# Fitting a helical minibinder to a TetR family regulator domain

A surface that mixes aromatic and aliphatic side chains with polar and charged ones poses a double problem: a binder must shield the nonpolar groups from water without leaving buried polar groups short of partners. This largely helical site, on a TetR family transcriptional regulator C-terminal domain-containing protein from Gammaproteobacteria, is such a surface.

The target sequence is: MLCQGKCIAVTHGAKVADLSETMRLALKRGTRGIIGRLAQAIEAGMADGSLSIKGSAHDNAESLYQLWLGASVMVKIGRTTHPFEIAMKTTRQILHLSA

The starting minibinder, 82 residues long, is: KKKKKKTKFDKKVEELVDDAIEAFKKLQEKLDDDDADDDEIEEAAAELDEYLYAAFALVAVTNNPELKEKFRKSKKAYIEFI

Predicted complex (target, then binder):
Amino acid sequence: MLCQGKCIAVTHGAKVADLSETMRLALKRGTRGIIGRLAQAIEAGMADGSLSIKGSAHDNAESLYQLWLGASVMVKIGRTTHPFEIAMKTTRQILHLSA
Amino acid sequence: KKKKKKTKFDKKVEELVDDAIEAFKKLQEKLDDDDADDDEIEEAAAELDEYLYAAFALVAVTNNPELKEKFRKSKKAYIEFI
């Protein structure tokens, strides 16, 4: 019984595996690309004085992407935008807005 | 100092917001298209989510009110969609 909820994926194996595997690979590639674009934007903001960070631009971009992914999930679950407000506060703290 | 000039940062944020708007438009078109299959719809939805997560993060720190409003409209439409 340990995997009955997770074994539903095995029962729909071709659909979930194809959707999950095809979608997983697409998300993996897209996520990497988008995080790179976030890092480039953070670097541009540091160069022009719009923001400052601790640590690397890439690590902060990963953290922000993960933060907003989680916030988006919580918005869908709760049907409220409150998680976006919390994520916004955290984003401003991480990027140390100078303006 | 001229307040309306877009910084390189603002331009990168604008690109992401524009991409999110186009991705949302593509998703709406796929949902209205009787010929679109489930894989096409899921791909469009995944693309939208990727741009939205990035746009949410960067709009938080932009000082450009035009970009904030453009993204606000897209965010509202997305929330109502889900």

All structures and binding effects here are model predictions, and experiments might show otherwise. Each variant is built on the running best and compared with it, and substitutions always refer to the binder.

## p.Glu50Asn + p.Ile79Leu

For this variant, predicted affinity rises relative to the starting design. In binder helix 2, Glu50 lies against target Gly30 and Ile34. The shorter, neutral Asn keeps Ile34 and hydrogen-bonds to target Tyr65. In helix 3, Leu79 keeps the contact Ile made with target Phe84 but not Thr81. The new hydrogen bond is a plausible cause, although neither substitution is isolated. Both carry forward.

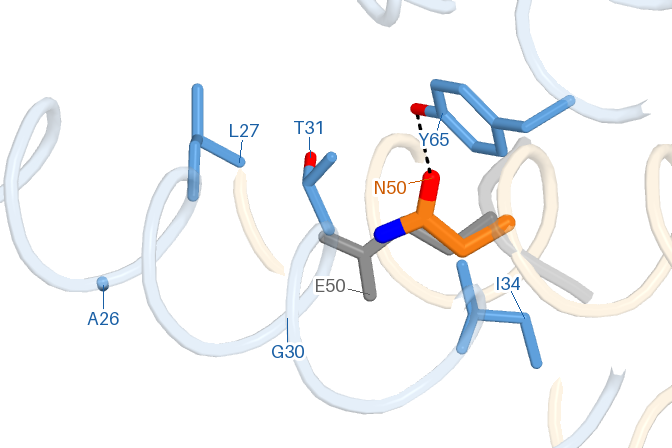
The p.Glu50Asn site, with the old side chain in gray, the new one in orange and target residues, including Gly30, Ile34 and Tyr65, in blue. The close-ups each come from a single predicted structure, whose polar contacts are dashed; the text counts only contacts that most of the models share.

## p.Phe56Met

Predicted binding by the p.Phe56Met variant far surpasses that of the running best. Both side chains reach from helix 2 to target Trp68 and Phe84, but flexible methionine may fit these rings better than a rigid third ring does. Elsewhere, binder Asp39, Asn50 and Val61 gain packing against target Met23, Tyr65 and Thr91, respectively, suggesting that the whole helix seats better. Met56 is kept.

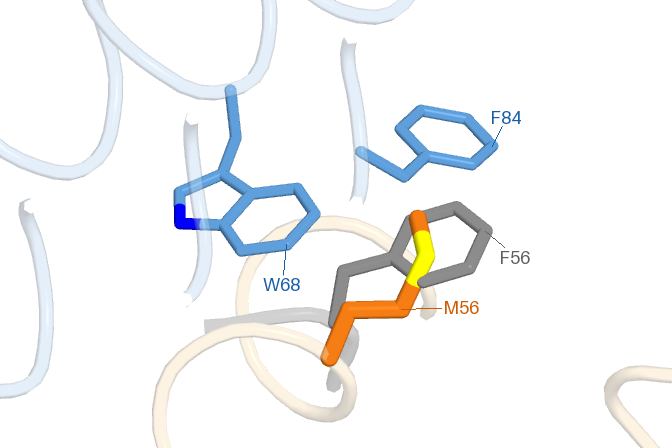
The p.Phe56Met substitution beside target Trp68 and Phe84.

## p.Lys12Phe

The binder is changed by p.Lys12Phe, and modelled binding is impaired. Lys12, in helix 1, touches target Ala41, while Phe also reaches Gln40 and Ala44. Binder Leu79 loses a contact with target Thr81, but the contacts offer no clear explanation for the decline. Lys12 stays.

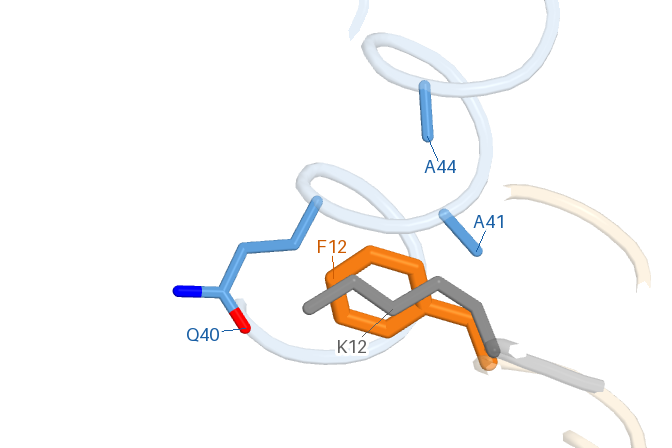
The p.Lys12Phe substitution with target Gln40, Ala41 and Ala44.

## p.Lys12His + p.Asp39Glu

Taken as a pair, these substitutions appear binding-neutral in the prediction. His12 adds target Gln40 to the existing Ala41 contact. In helix 2, Glu39 trades packing against target Met23 for a hydrogen bond to Ser20. The two effects may be small or may cancel, and the running best is unchanged.

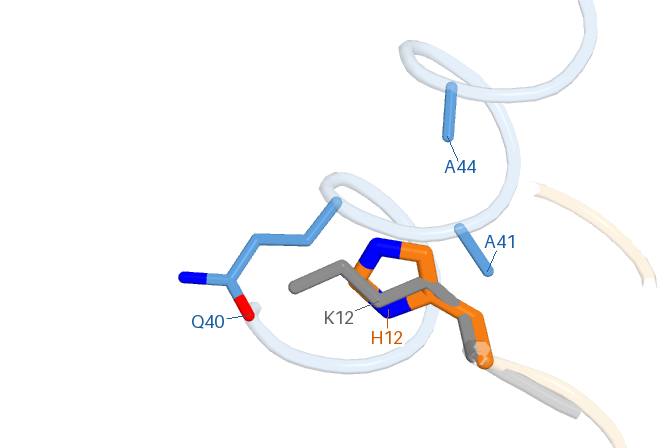
The p.Lys12His substitution with target Gln40, Ala41 and Ala44.

## p.Leu16Phe + p.Met56Gln

For this variant, computed affinity falls steeply. In helix 1, Phe16 keeps leucine's contact with target Arg37 and adds Leu38. Gln56 still meets target Trp68 but loses Phe84. A polar amide probably suits that aromatic patch less well than methionine's thioether, though the added bulk at binder position 16 may also be costly. Neither is retained.

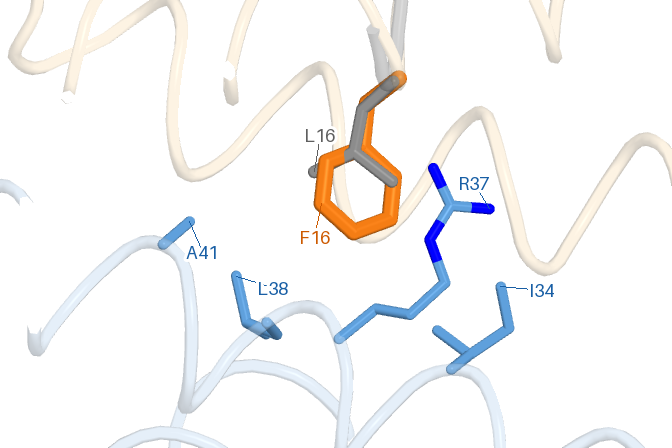
The p.Leu16Phe substitution among target Ile34, Arg37, Leu38 and Ala41.

## p.Phe9Tyr + p.Asn50Ile + p.Tyr53Met + p.Val61Gln

Modelled binding by this variant trails the running best by a wide margin. Tyr9 preserves the contacts of Phe in helix 1. Along helix 2, Ile50 loses target Tyr65, and Met53 gives up both packing and a hydrogen bond with target Ser72. Gln61 hydrogen-bonds to target His96 but loses Thr91 and Arg92, and the backbone hydrogen bond between binder Ala60 and target Arg92 disappears. No single loss can be blamed, and the set is discarded.

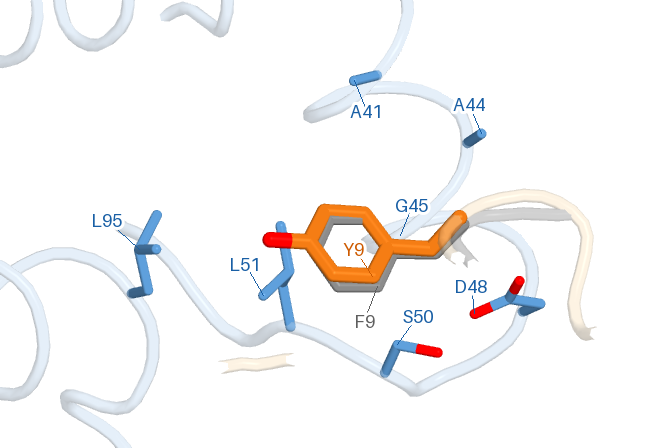
The p.Phe9Tyr substitution near target Ala41, Gly45, Asp48, Ser50 and Leu51.

## p.Asn50Leu

The binder receives p.Asn50Leu, and a large predicted impairment follows. Asn50 rests against target Ile34 and Tyr65, hydrogen-bonding to the latter, whereas Leu contacts Gly30 and Thr31 instead. Leucine is roughly similar in shape but has no amide, so a polar partner for the tyrosine seems to matter. Asn50 stays.

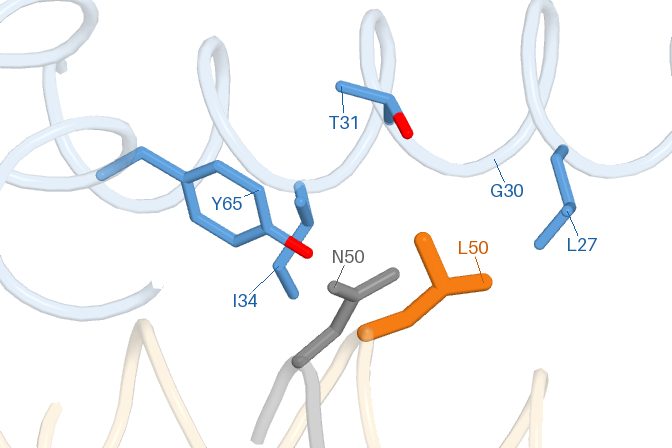
The p.Asn50Leu substitution with target Gly30, Thr31, Ile34 and Tyr65.

## p.Glu15Asp + p.Met56Leu

Taken together, these substitutions are predicted to disfavor binding strongly. Either acid at position 15 of helix 1 only grazes target Arg37, and Leu56 still touches target Trp68 and Phe84. However, binder Glu43, Asn50 and Val61 lose packing against target Met23, Tyr65 and Thr91, respectively. Branched leucine may seat the helix less well than methionine, although a cost from Asp15 cannot be excluded. Both are dropped.

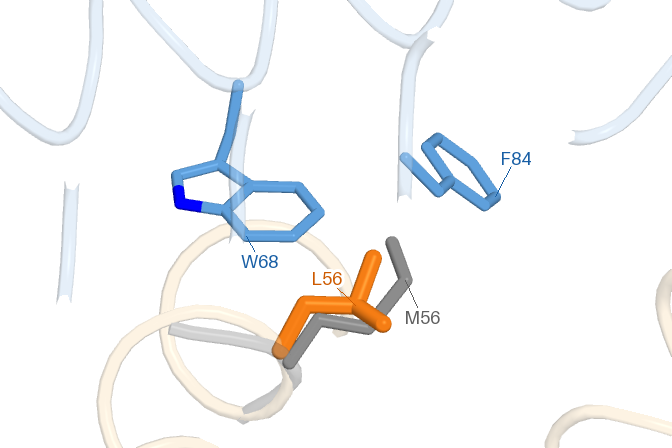
The p.Met56Leu substitution beside target Trp68 and Phe84.

## p.Asp49Phe

For the p.Asp49Phe variant, expected affinity drops sharply. Asp49, in helix 2, lies against target Thr11. Phe reaches target Val10 and Leu69 instead, and the binder shifts on the site, with its Asn50 gaining a hydrogen bond to target Thr31 but losing packing against Tyr65. The ring may find nonpolar partners at the expense of the wider fit. Asp49 remains.

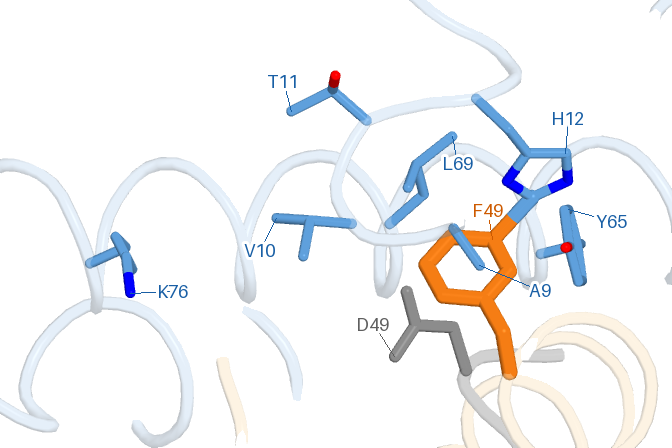
The p.Asp49Phe substitution near target Val10, Thr11, Tyr65 and Leu69.

## p.Lys75Leu

Computed binding by the p.Lys75Leu variant resembles that of the running best. Lys75, in helix 3, only brushes target Met88, and Leu finds no steady partner, consistent with a peripheral position. Binder Leu79 loses its contact with target Thr81 at no evident cost. The substitution is not adopted.

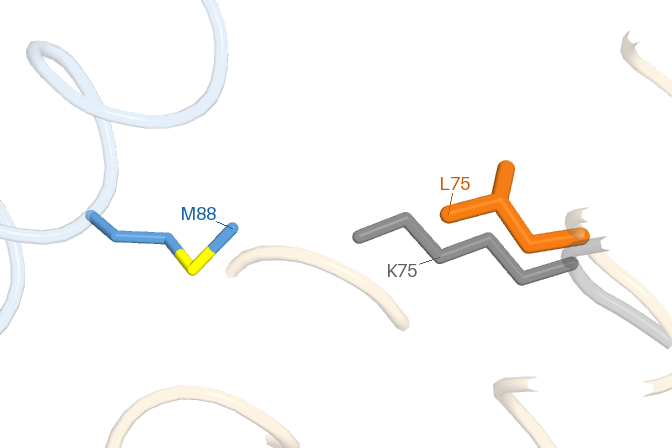
The p.Lys75Leu substitution with target Met88.

## p.Lys8Glu + p.Asn50Ser

These two substitutions are made, and modelled binding is greatly impaired. In helix 1, Glu8 loses the backbone hydrogen bond that Lys made with target Asp48. Binder Ser50 still hydrogen-bonds to target Tyr65 but no longer packs against it or Ile34. The hydrogen bond alone may therefore be insufficient, though placing Glu8 near an acidic target residue could also hurt. Neither is kept.

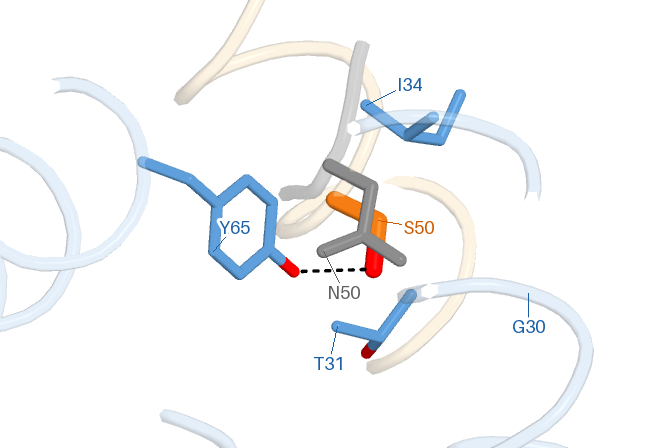
The p.Asn50Ser substitution with target Gly30, Thr31, Ile34 and Tyr65.

## p.Leu16Asp

Taken on its own, p.Leu16Asp strongly disfavors predicted binding. Leucine's packing against target Arg37 gives way to a salt bridge, while binder Asp39 and Asn50 lose packing against target Met23 and Tyr65. Arginine has a nonpolar stem as well as a charged tip, and an ion pair may not repay the loss of hydrophobic cover. Leu16 stays.

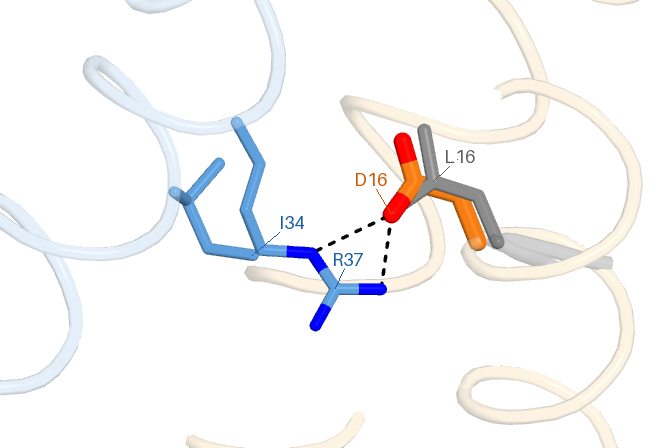
The p.Leu16Asp substitution beside target Ile34 and Arg37.

## p.Asp49Thr

With p.Asp49Thr, computed affinity falls far below that of the running best. Thr loses the target Thr11 contact and finds no lasting replacement. Packing also lapses between binder Glu43, Asn50 and Val61 and target Met23, Tyr65 and Leu51, respectively. Since Phe fares poorly too, aspartate's charge or shape may help position helix 2, though no salt bridge is seen. Asp49 is retained.

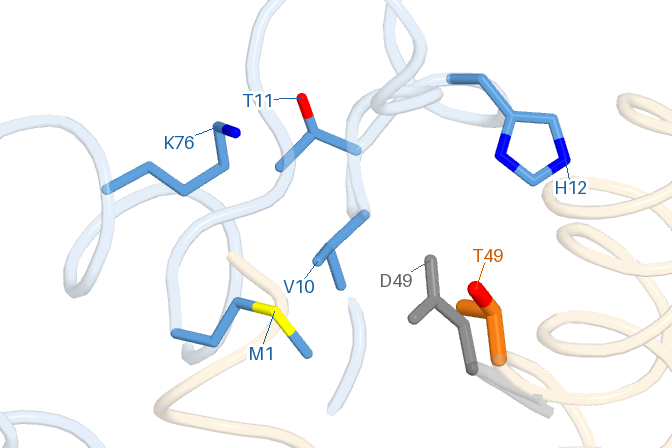
The p.Asp49Thr substitution near target Val10, Thr11, His12 and Lys76.

## p.Glu15Ala + p.Tyr53Arg + p.Val61Thr + p.Tyr78Glu

Predicted binding by this variant lags far behind the running best. Arg53 keeps target Trp68 and Leu69 but loses Tyr65 and Ser72. Thr61 touches only target Leu95 and Leu97, giving up most of valine's partners. Binder positions 15 and 78 make little contact before or after, so the losses at 53 and 61 are the likelier, but unproven, causes. All are set aside.

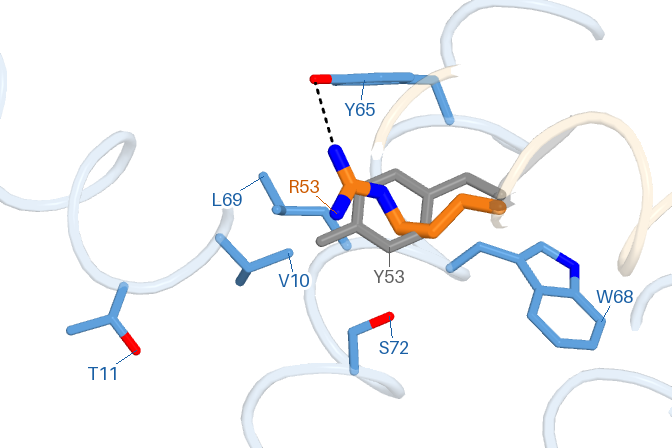
The p.Tyr53Arg substitution among target Tyr65, Trp68, Leu69 and Ser72.

## p.Leu16Trp

The binder is changed by p.Leu16Trp, and expected binding weakens greatly. The indole adds target Ile34 and Leu38 to the Arg37 contact, but the binder moves, and its Ala54 loses those same two residues. The large ring seems to compete for surface that helix 2 already covers. Leu16 remains.

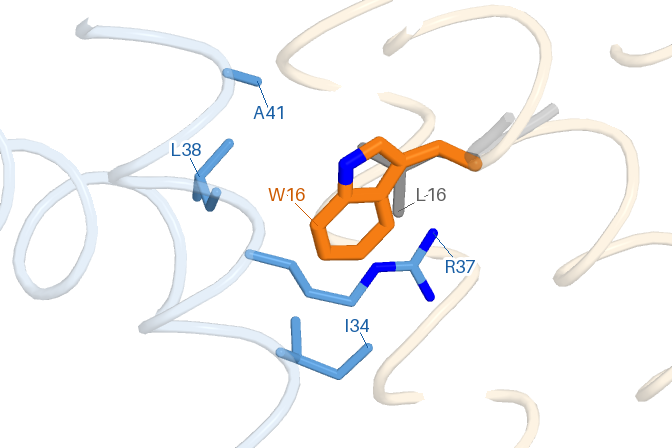
The p.Leu16Trp substitution among target Ile34, Arg37, Leu38 and Ala41.

## p.Lys8Pro + p.Lys12His + p.Glu43Leu + p.Tyr51Leu

Taken as a group, these substitutions appear to favor binding in the model. Pro8 rests against target Asp48 in place of a backbone hydrogen bond, and His12 again adds target Gln40. In helix 2, Leu43 keeps target Met23 and adds Ala26, while binder Leu51 only skims the target Ile34 that Tyr leaned on. Replacing a charge with leucine beside two nonpolar residues is an attractive explanation, but its effect is not isolated. All four carry forward.

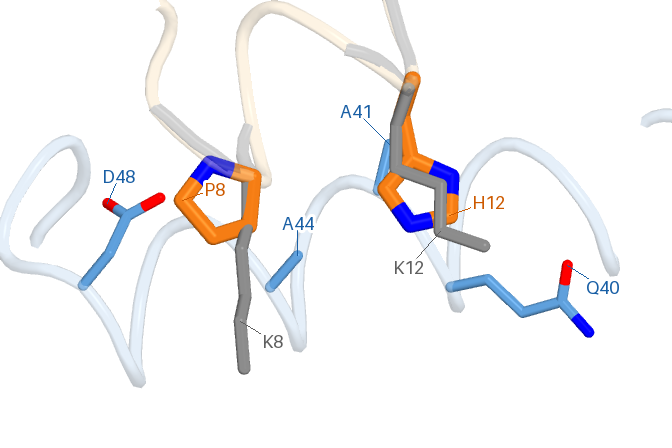
The p.Lys12His and p.Lys8Pro substitutions with target Gln40, Ala41, Ala44 and Asp48.

## The resulting design

The overall best is p.Lys8Pro + p.Lys12His + p.Glu43Leu + p.Glu50Asn + p.Tyr51Leu + p.Phe56Met + p.Ile79Leu. It is predicted to bind far better than the starting design, and its interface is modelled with confidence.

Its sequence is: KKKKKKTPFDKHVEELVDDAIEAFKKLQEKLDDDDADDDEIELAAAELDNLLYAAMALVAVTNNPELKEKFRKSKKAYLEFI

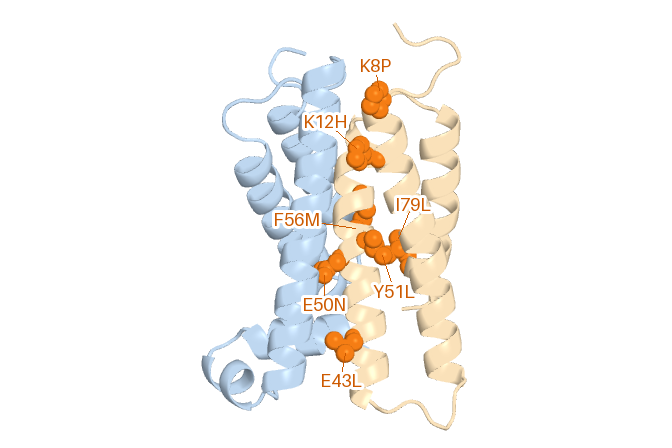
The final complex, with the target in pale blue, the binder in pale orange and side chains that differ from the start as orange spheres.

## What this target wants from a binder

The predictions favor an interface carried by binder helix 2. Position 50 suits Asn, which both packs against and hydrogen-bonds to target Tyr65. Position 56 suits flexible, nonpolar Met against target Trp68 and Phe84, and position 49 does best with Asp. Combined substitutions give less direct support for Tyr53 beside target Tyr65 and Ser72, Val61 near target Leu51 and Leu95, and Leu43 against target Met23 and Ala26.

On helix 1, the predictions favor a medium-sized hydrophobe, Leu16, against target Arg37. The best design also retains the salt bridge from binder Asp19 to that arginine, and binder Phe9 against the target stretch from Ala41 to Leu51.

They argue against a large ring or an acid at binder position 16, Phe at 12, Phe or Thr at 49, and a purely nonpolar side chain at 50. Added local contacts are a poor guide to predicted binding unless the packing along helix 2 survives.